# Fitting a nanobody to a Microbacterium HNH protein

How does a small binder grip a surface that mixes oily side chains with charges and exposed backbone? Burying the first is rewarded, while burying the others without a polar partner is costly. That was the problem on this HNH endonuclease signature motif containing protein from Microbacterium, where tryptophans, prolines, histidines and acids share a site made largely of loops. All structures and binding outcomes here were predicted by computation, and none came from an experiment.

Target sequence: MLSPRNRGDSSATRRASMSSAIPAKVRRAVAERSGGQCERCFSAGPLELHHRKFRSRGGKHTVENLVALCGWGNHTGCHGKAHTDGDGGWSVHSWDNPRHIPVRDDAGRLWWLLPNATRQEVTEPPF

Starting nanobody: QVQLQESGGGLVQPGGSLRLSCAASGTDIGRAYMGWYRQAPGKERELVASIFFNGSITYAESVEGRFTISRDNVKNTLYLQMNSLKPEDTAMYYCRDIFSDSWGQGTQVTVSS

Computed backbone of the complex, before any changes:
Amino acid sequence: MLSPRNRGDSSATRRASMSSAIPAKVRRAVAERSGGQCERCFSAGPLELHHRKFRSRGGKHTVENLVALCGWGNHTGCHGKAHTDGDGGWSVHSWDNPRHIPVRDDAGRLWWLLPNATRQEVTEPPF
Amino acid sequence: QVQLQESGGGLVQPGGSLRLSCAASGTDIGRAYMGWYRQAPGKERELVASIFFNGSITYAESVEGRFTISRDNVKNTLYLQMNSLKPEDTAMYYCRDIFSDSWGQGTQVTVSS
């Protein structure tokens, strides 16, 4: 908890709050793209949003970077797998642009995640 | 299993040229998304150039006009022609198969008088 000093000078708190909160429009767009299913394994059930480029690596709240995955926290399901090894584009390096790194679903298909909040099977560049 | 092997690095004077090669096996680079990356000491690795399997190419701004990525699908080999080299191009250069996130061991390029 930050100290109770001038709120205008609490830029770290504001940045942390803003950077920790995914905009509602982005959450809705990712949920709509996923169709209520894990984007990797297609299970229907509780899903969490996962930043492919981690926030600690400069990842942003964008539809290209966020995916809906089964499991909870960083420990179980496809969400846990994404934090463990990240194979198939479910985690990306700090130097990667998520728009340019496809995801591989459990059926073996590769997908671009596009800025218009759609996914497109890899047959053409995303740009 | 994808294996990538870079070659062609070396010491060169400013303004000089080098051609890097990346021999690939276990993947068909004609159907892959291939890239050259570089990492200077103390800096983060960065994309230099990439080529998508349909031939679309991307360059980093710092190298556009000086570097050319290409491939020979028959030899399954990726190339990076580097012209007008500058001291800031000094780095370890890596070949990557982006779809599989497979990396070569790297080849050193040193630009110094």

Residues are numbered sequentially along each chain, not by an antibody scheme. Each variant was made from the best design so far, the template, and compared with it. Substitutions always refer to the binder.

1. F52L/T58I, both in CDR2, was computed to be favorable and became the template. L52 kept the phenylalanine's packing on target W112 and V122 but gave up E124 and P125. Where T58 had grazed target F127, I58 packed on target H100. Binder F53 traded target T123 for L110, and binder F99 lost target P102. Two aliphatic side chains may have fitted the surface better, though neither can be credited separately.

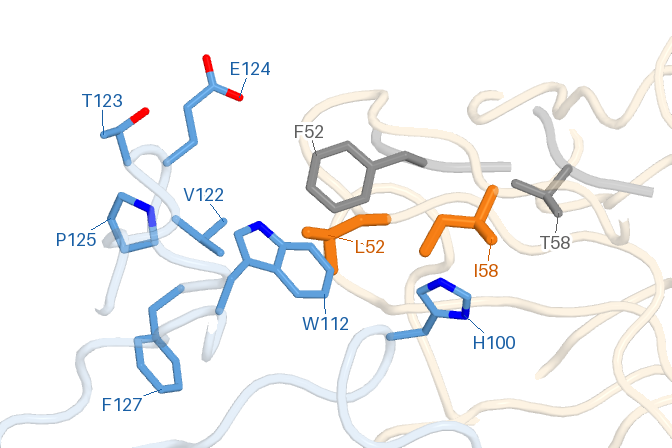
F52L/T58I near target H100, W112, V122 and P125, with old side chains in gray, new ones in orange and target residues in blue. Only one of the repeated predictions is pictured each time, with dashes for its possible hydrogen bonds; the text follows the consensus of the predictions, so the two can differ.

2. F53R, in CDR2, was computed to be strongly unfavorable. The phenylalanine had lain against target L110, V122 and E124, whereas arginine only brushed G108. Binder Y33 also lost target W112, and new contacts elsewhere did not compensate. A flexible, charged side chain probably made a poor cover for this largely hydrophobic patch.

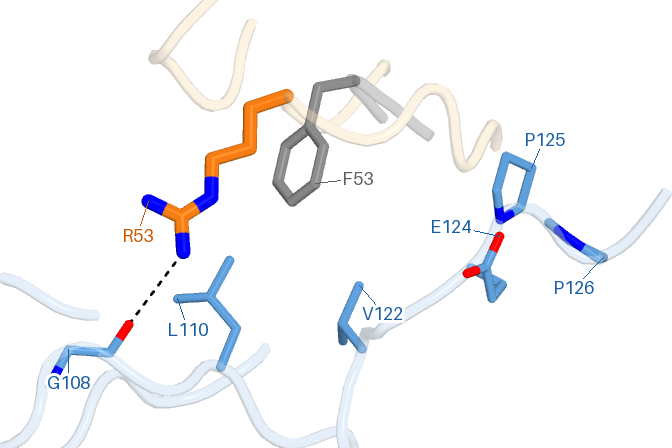
F53R with target G108, L110, V122 and E124.

3. For Y33I/I98P, the computed effect was highly unfavorable, and no reliable binding pose emerged. Y33, in CDR1, had hydrogen-bonded to the backbone of target H100 and packed on P102 and W112. I98, in CDR3, had only skimmed target I101. Isoleucine lacks tyrosine's ring and hydroxyl, and proline restricts the backbone, so either could have been responsible.

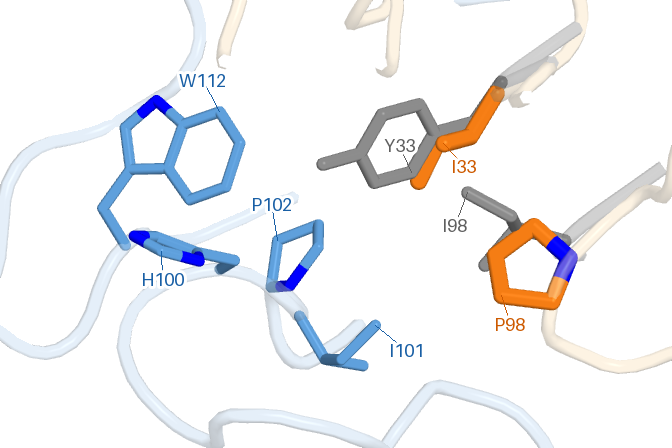
Y33I/I98P laid onto the template's pose, with target H100, I101, P102 and W112.

4. R96Y was computed to be very unfavorable. In CDR3, the binder's R96 had formed a salt bridge with the target's D96, and with tyrosine the complex could not be modelled confidently. A neutral ring cannot balance a carboxylate, which suggested that this charge pair helped anchor the nanobody.

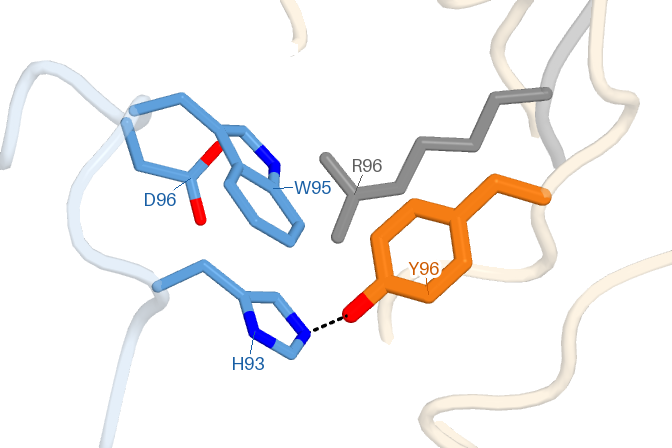
R96Y with target H93, W95 and D96.

5. The CDR3 substitution F99G came out as sharply unfavorable in the computation. F99 had packed on target L110, and the glycine variant had no dependable pose. Removing the side chain likely both uncovered the leucine and loosened the loop.

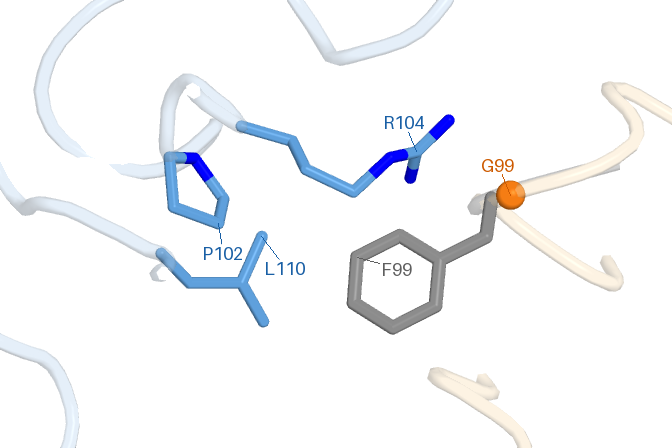
F99G with target P102, R104 and L110.

6. Y33R/L52M was computed to be markedly unfavorable, with no trustworthy placement on the target. Binder Y33 and L52 had both packed on target W112, so the pair altered two supports of one ring. Longer, floppier side chains may have held it less well, but their effects could not be separated.

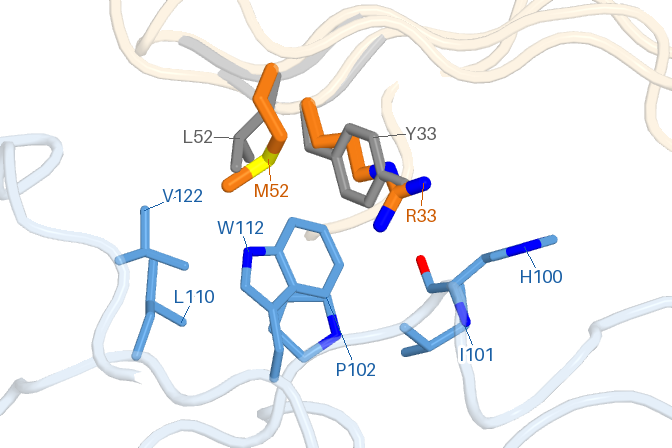
Y33R/L52M laid onto the template's pose, with target H100, P102, W112 and V122.

7. With Y33A/I58L, the computed result was heavily unfavorable and the pose uncertain. Both original residues had touched target H100, Y33 through a backbone hydrogen bond and I58 through packing. Alanine removed far more than the leucine swap did, making it the likelier cause, although this pair alone could not show that.

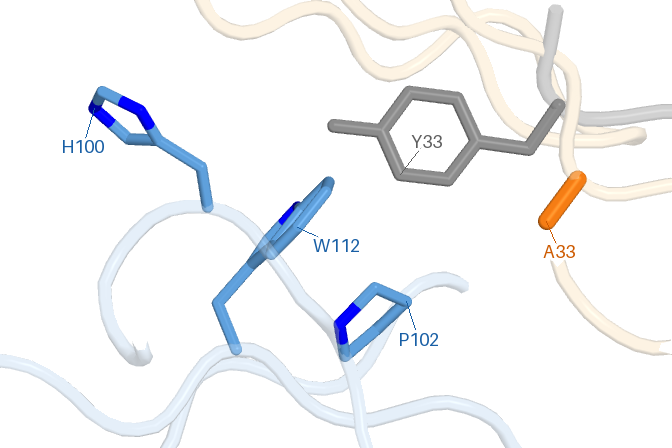
Y33A with target H100, P102 and W112.

8. S100K, in CDR3, was computed to be favorable and was carried into the template. Neither serine nor lysine touched the target consistently, though neighboring binder F99 regained its packing on target P102. The effect may have been indirect, through loop shape or overall charge, as the contacts offered no clear explanation.

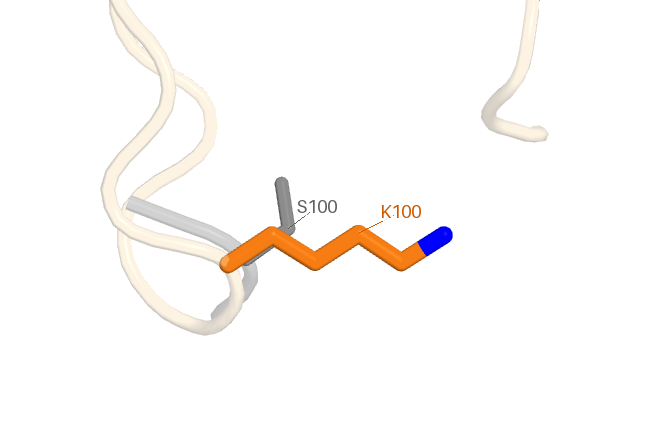
S100K, with no target residue close enough to be drawn.

9. D101P was computed to be unfavorable. The CDR3 aspartate had both hydrogen-bonded to and packed on target H93, while proline made no lasting contact. Binder F99 picked up target G88, apparently too little to replace a polar partner for the histidine.

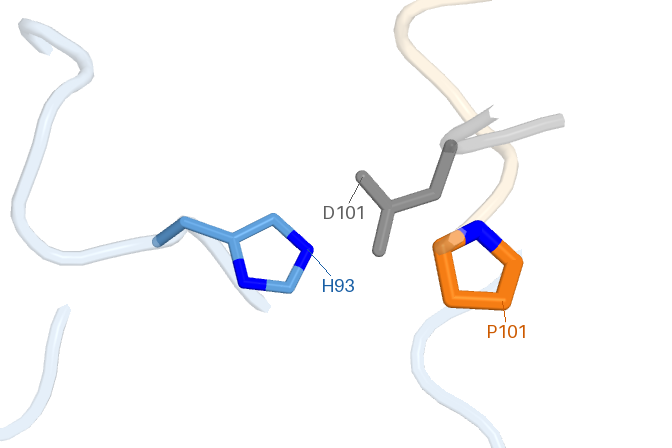
D101P with target H93.

10. The computation found F53W strongly unfavorable. Tryptophan packed on target P125 and P126 instead of L110 and V122. Meanwhile binder Y33 lost target P102, and binder D101 lost its hydrogen bond to target H93. The double ring seemed too large for the phenylalanine's place, with consequences across the interface.

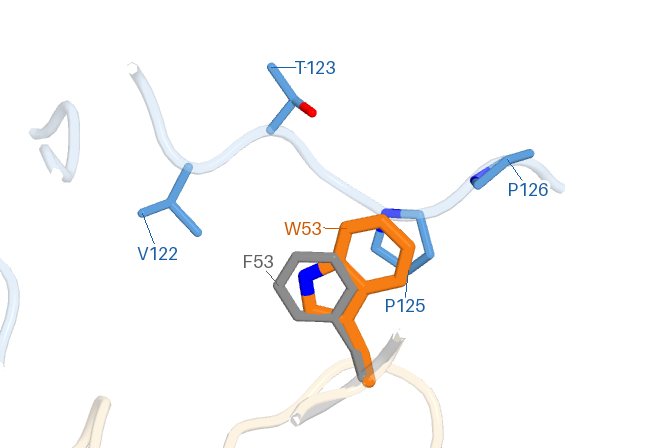
F53W, with the old binder laid onto the new pose, near target V122, T123, P125 and P126.

11. S56D, in CDR2, was computed to be favorable and joined the template. Serine had made no stable contact, but aspartate hydrogen-bonded to target W112, presumably through the indole NH. Binder L47, N54 and I58 gained packing on target H100, V122 and W112, respectively, while binder Y37 lost target W95. The added bond may have drawn CDR2 closer.

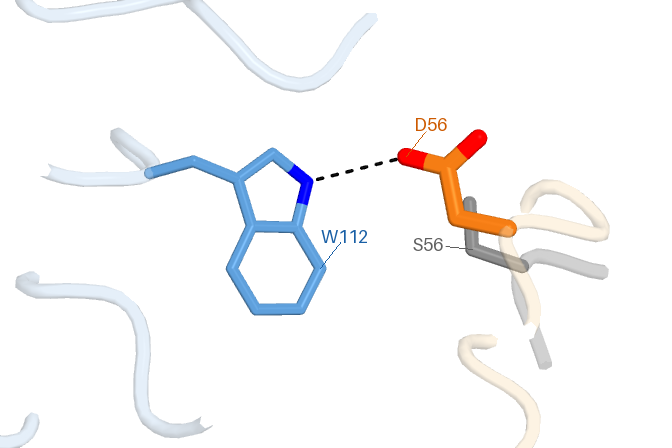
S56D with target W112.

12. On its own, Y33A was computed to be severely unfavorable, leaving no credible pose. A methyl group could replace neither the tyrosine's hydrogen bond to target H100 nor its broad packing on P102 and W112. This isolated position 33 as important and suggested that the alanine could account for the result of variant 7.

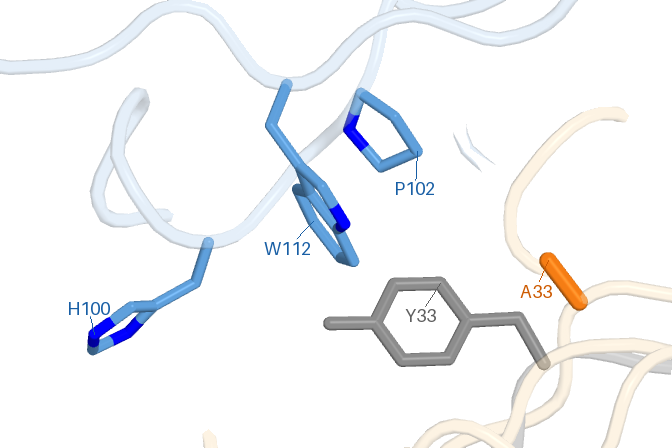
Y33A with target H100, P102 and W112.

13. R31K, in CDR1, was computed to be essentially neutral, and the template was kept. Arginine had only a glancing contact with target E124, and lysine had no persistent one. The substitution preserved the charge at a position that seemed peripheral.

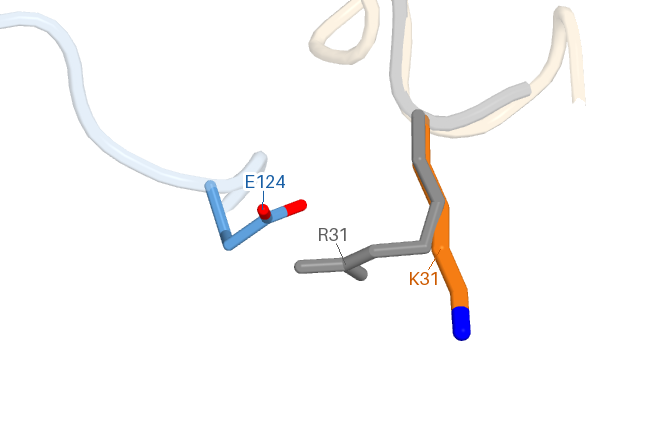
R31K with target E124.

14. R31K/F53Y also made little computed difference and was not adopted. K31 again stayed clear of the target, while Y53 reproduced the phenylalanine's packing on target L110, V122 and E124. Since R31K alone was neutral, the added hydroxyl appeared harmless. Alongside arginine and tryptophan, this pointed to a preference for a single six-membered ring.

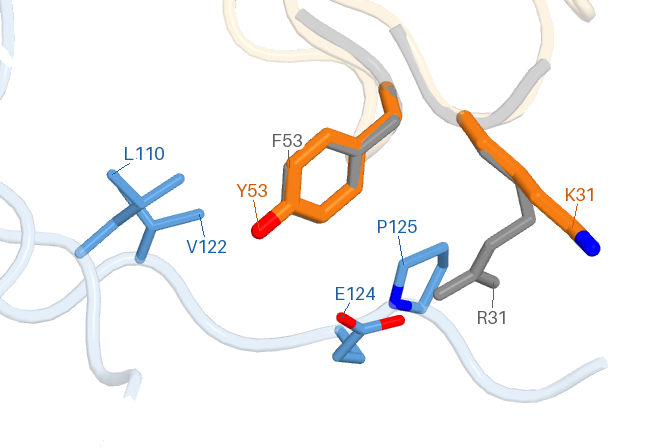
R31K/F53Y with target L110, V122, E124 and P125.

15. N54F was computed to be highly unfavorable. This CDR2 asparagine had packed on target V122 and hydrogen-bonded to the backbone of T123. With phenylalanine, no convincing pose was found, perhaps because the ring was bulky and could not form that bond.

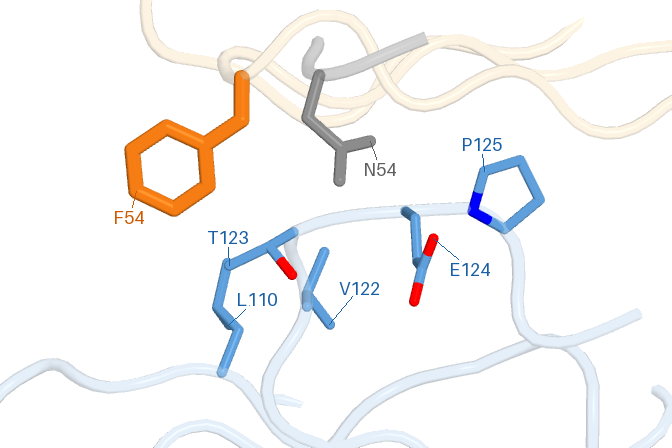
N54F with target L110, V122, T123, E124 and P125.

16. For Y33I/D56S, the computed change was strongly unfavorable, and the nanobody shifted on the target. I33 kept only target P102, and S56 grazed target V122 instead of bonding to W112. Binder F53 lost target V122 and E124, and binder N54 lost its backbone bond. New packing of framework Y37 and R45 on target W95 did not make up for this. Both substitutions removed a contact with target W112, so they may have shared the cost.

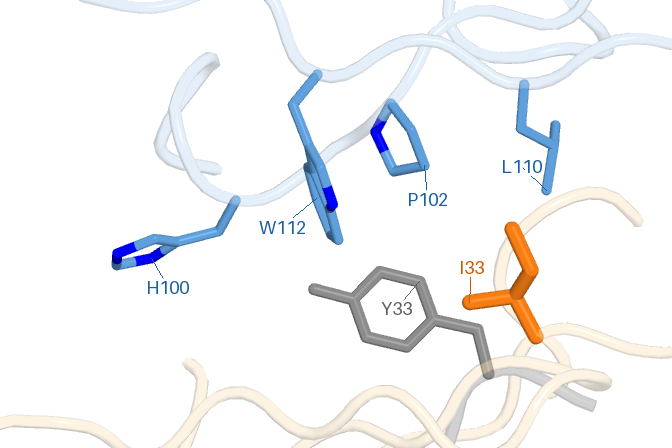
Y33I with target H100, P102, L110 and W112.

17. N54D was computed to be very unfavorable. Although almost identical in shape to asparagine, aspartate lost the hydrogen bond to target T123 and made only faint contact with V122, T123 and P125. Like phenylalanine, it has no side-chain hydrogen to donate, a plausible common cause. Its charge may also have been repelled by target E124.

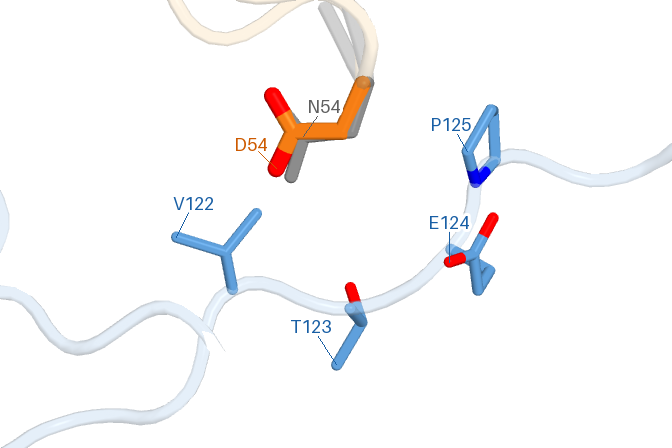
N54D with target V122, T123, E124 and P125.

The best design overall was variant 11, carrying F52L/S56D/T58I/S100K. It was computed to be far more favorable than the starting nanobody, with a confidently modelled interface.

Final sequence: QVQLQESGGGLVQPGGSLRLSCAASGTDIGRAYMGWYRQAPGKERELVASILFNGDIIYAESVEGRFTISRDNVKNTLYLQMNSLKPEDTAMYYCRDIFKDSWGQGTQVTVSS

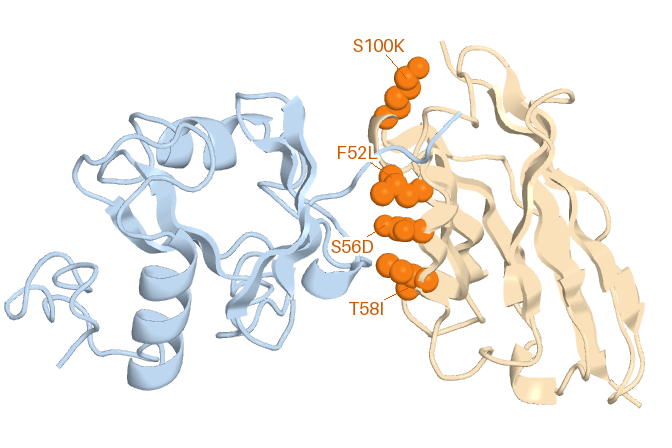
The final complex, with the target in pale blue, the binder in pale orange and side chains that differ from the start as orange spheres.

For this target, the predictions favored surrounding its W112 with both packing and a hydrogen bond. Binder Y33 lay against that ring and target P102 while bonding to the backbone of target H100. Aliphatic binder L52 and I58 added packing, and binder D56 supplied an acceptor. The target's L110 and V122 patch was best covered by phenylalanine or tyrosine at binder position 53, with binder F99 also on L110.

The preferred polar partners were specific: binder N54 for the backbone of target T123, binder R96 for target D96, and binder D101 for target H93. The framework contributed too, with Y37 bonding to target D96, L47 packing on target H100 and W103 on target W95. Lysine was favored over serine at binder position 100 for unclear reasons, and position 31 accepted either arginine or lysine.

The predictions argued against shrinking binder Y33 or F99, putting arginine or tryptophan at 53, placing phenylalanine or aspartate at 54, and giving up the charged side chains at 96 and 101.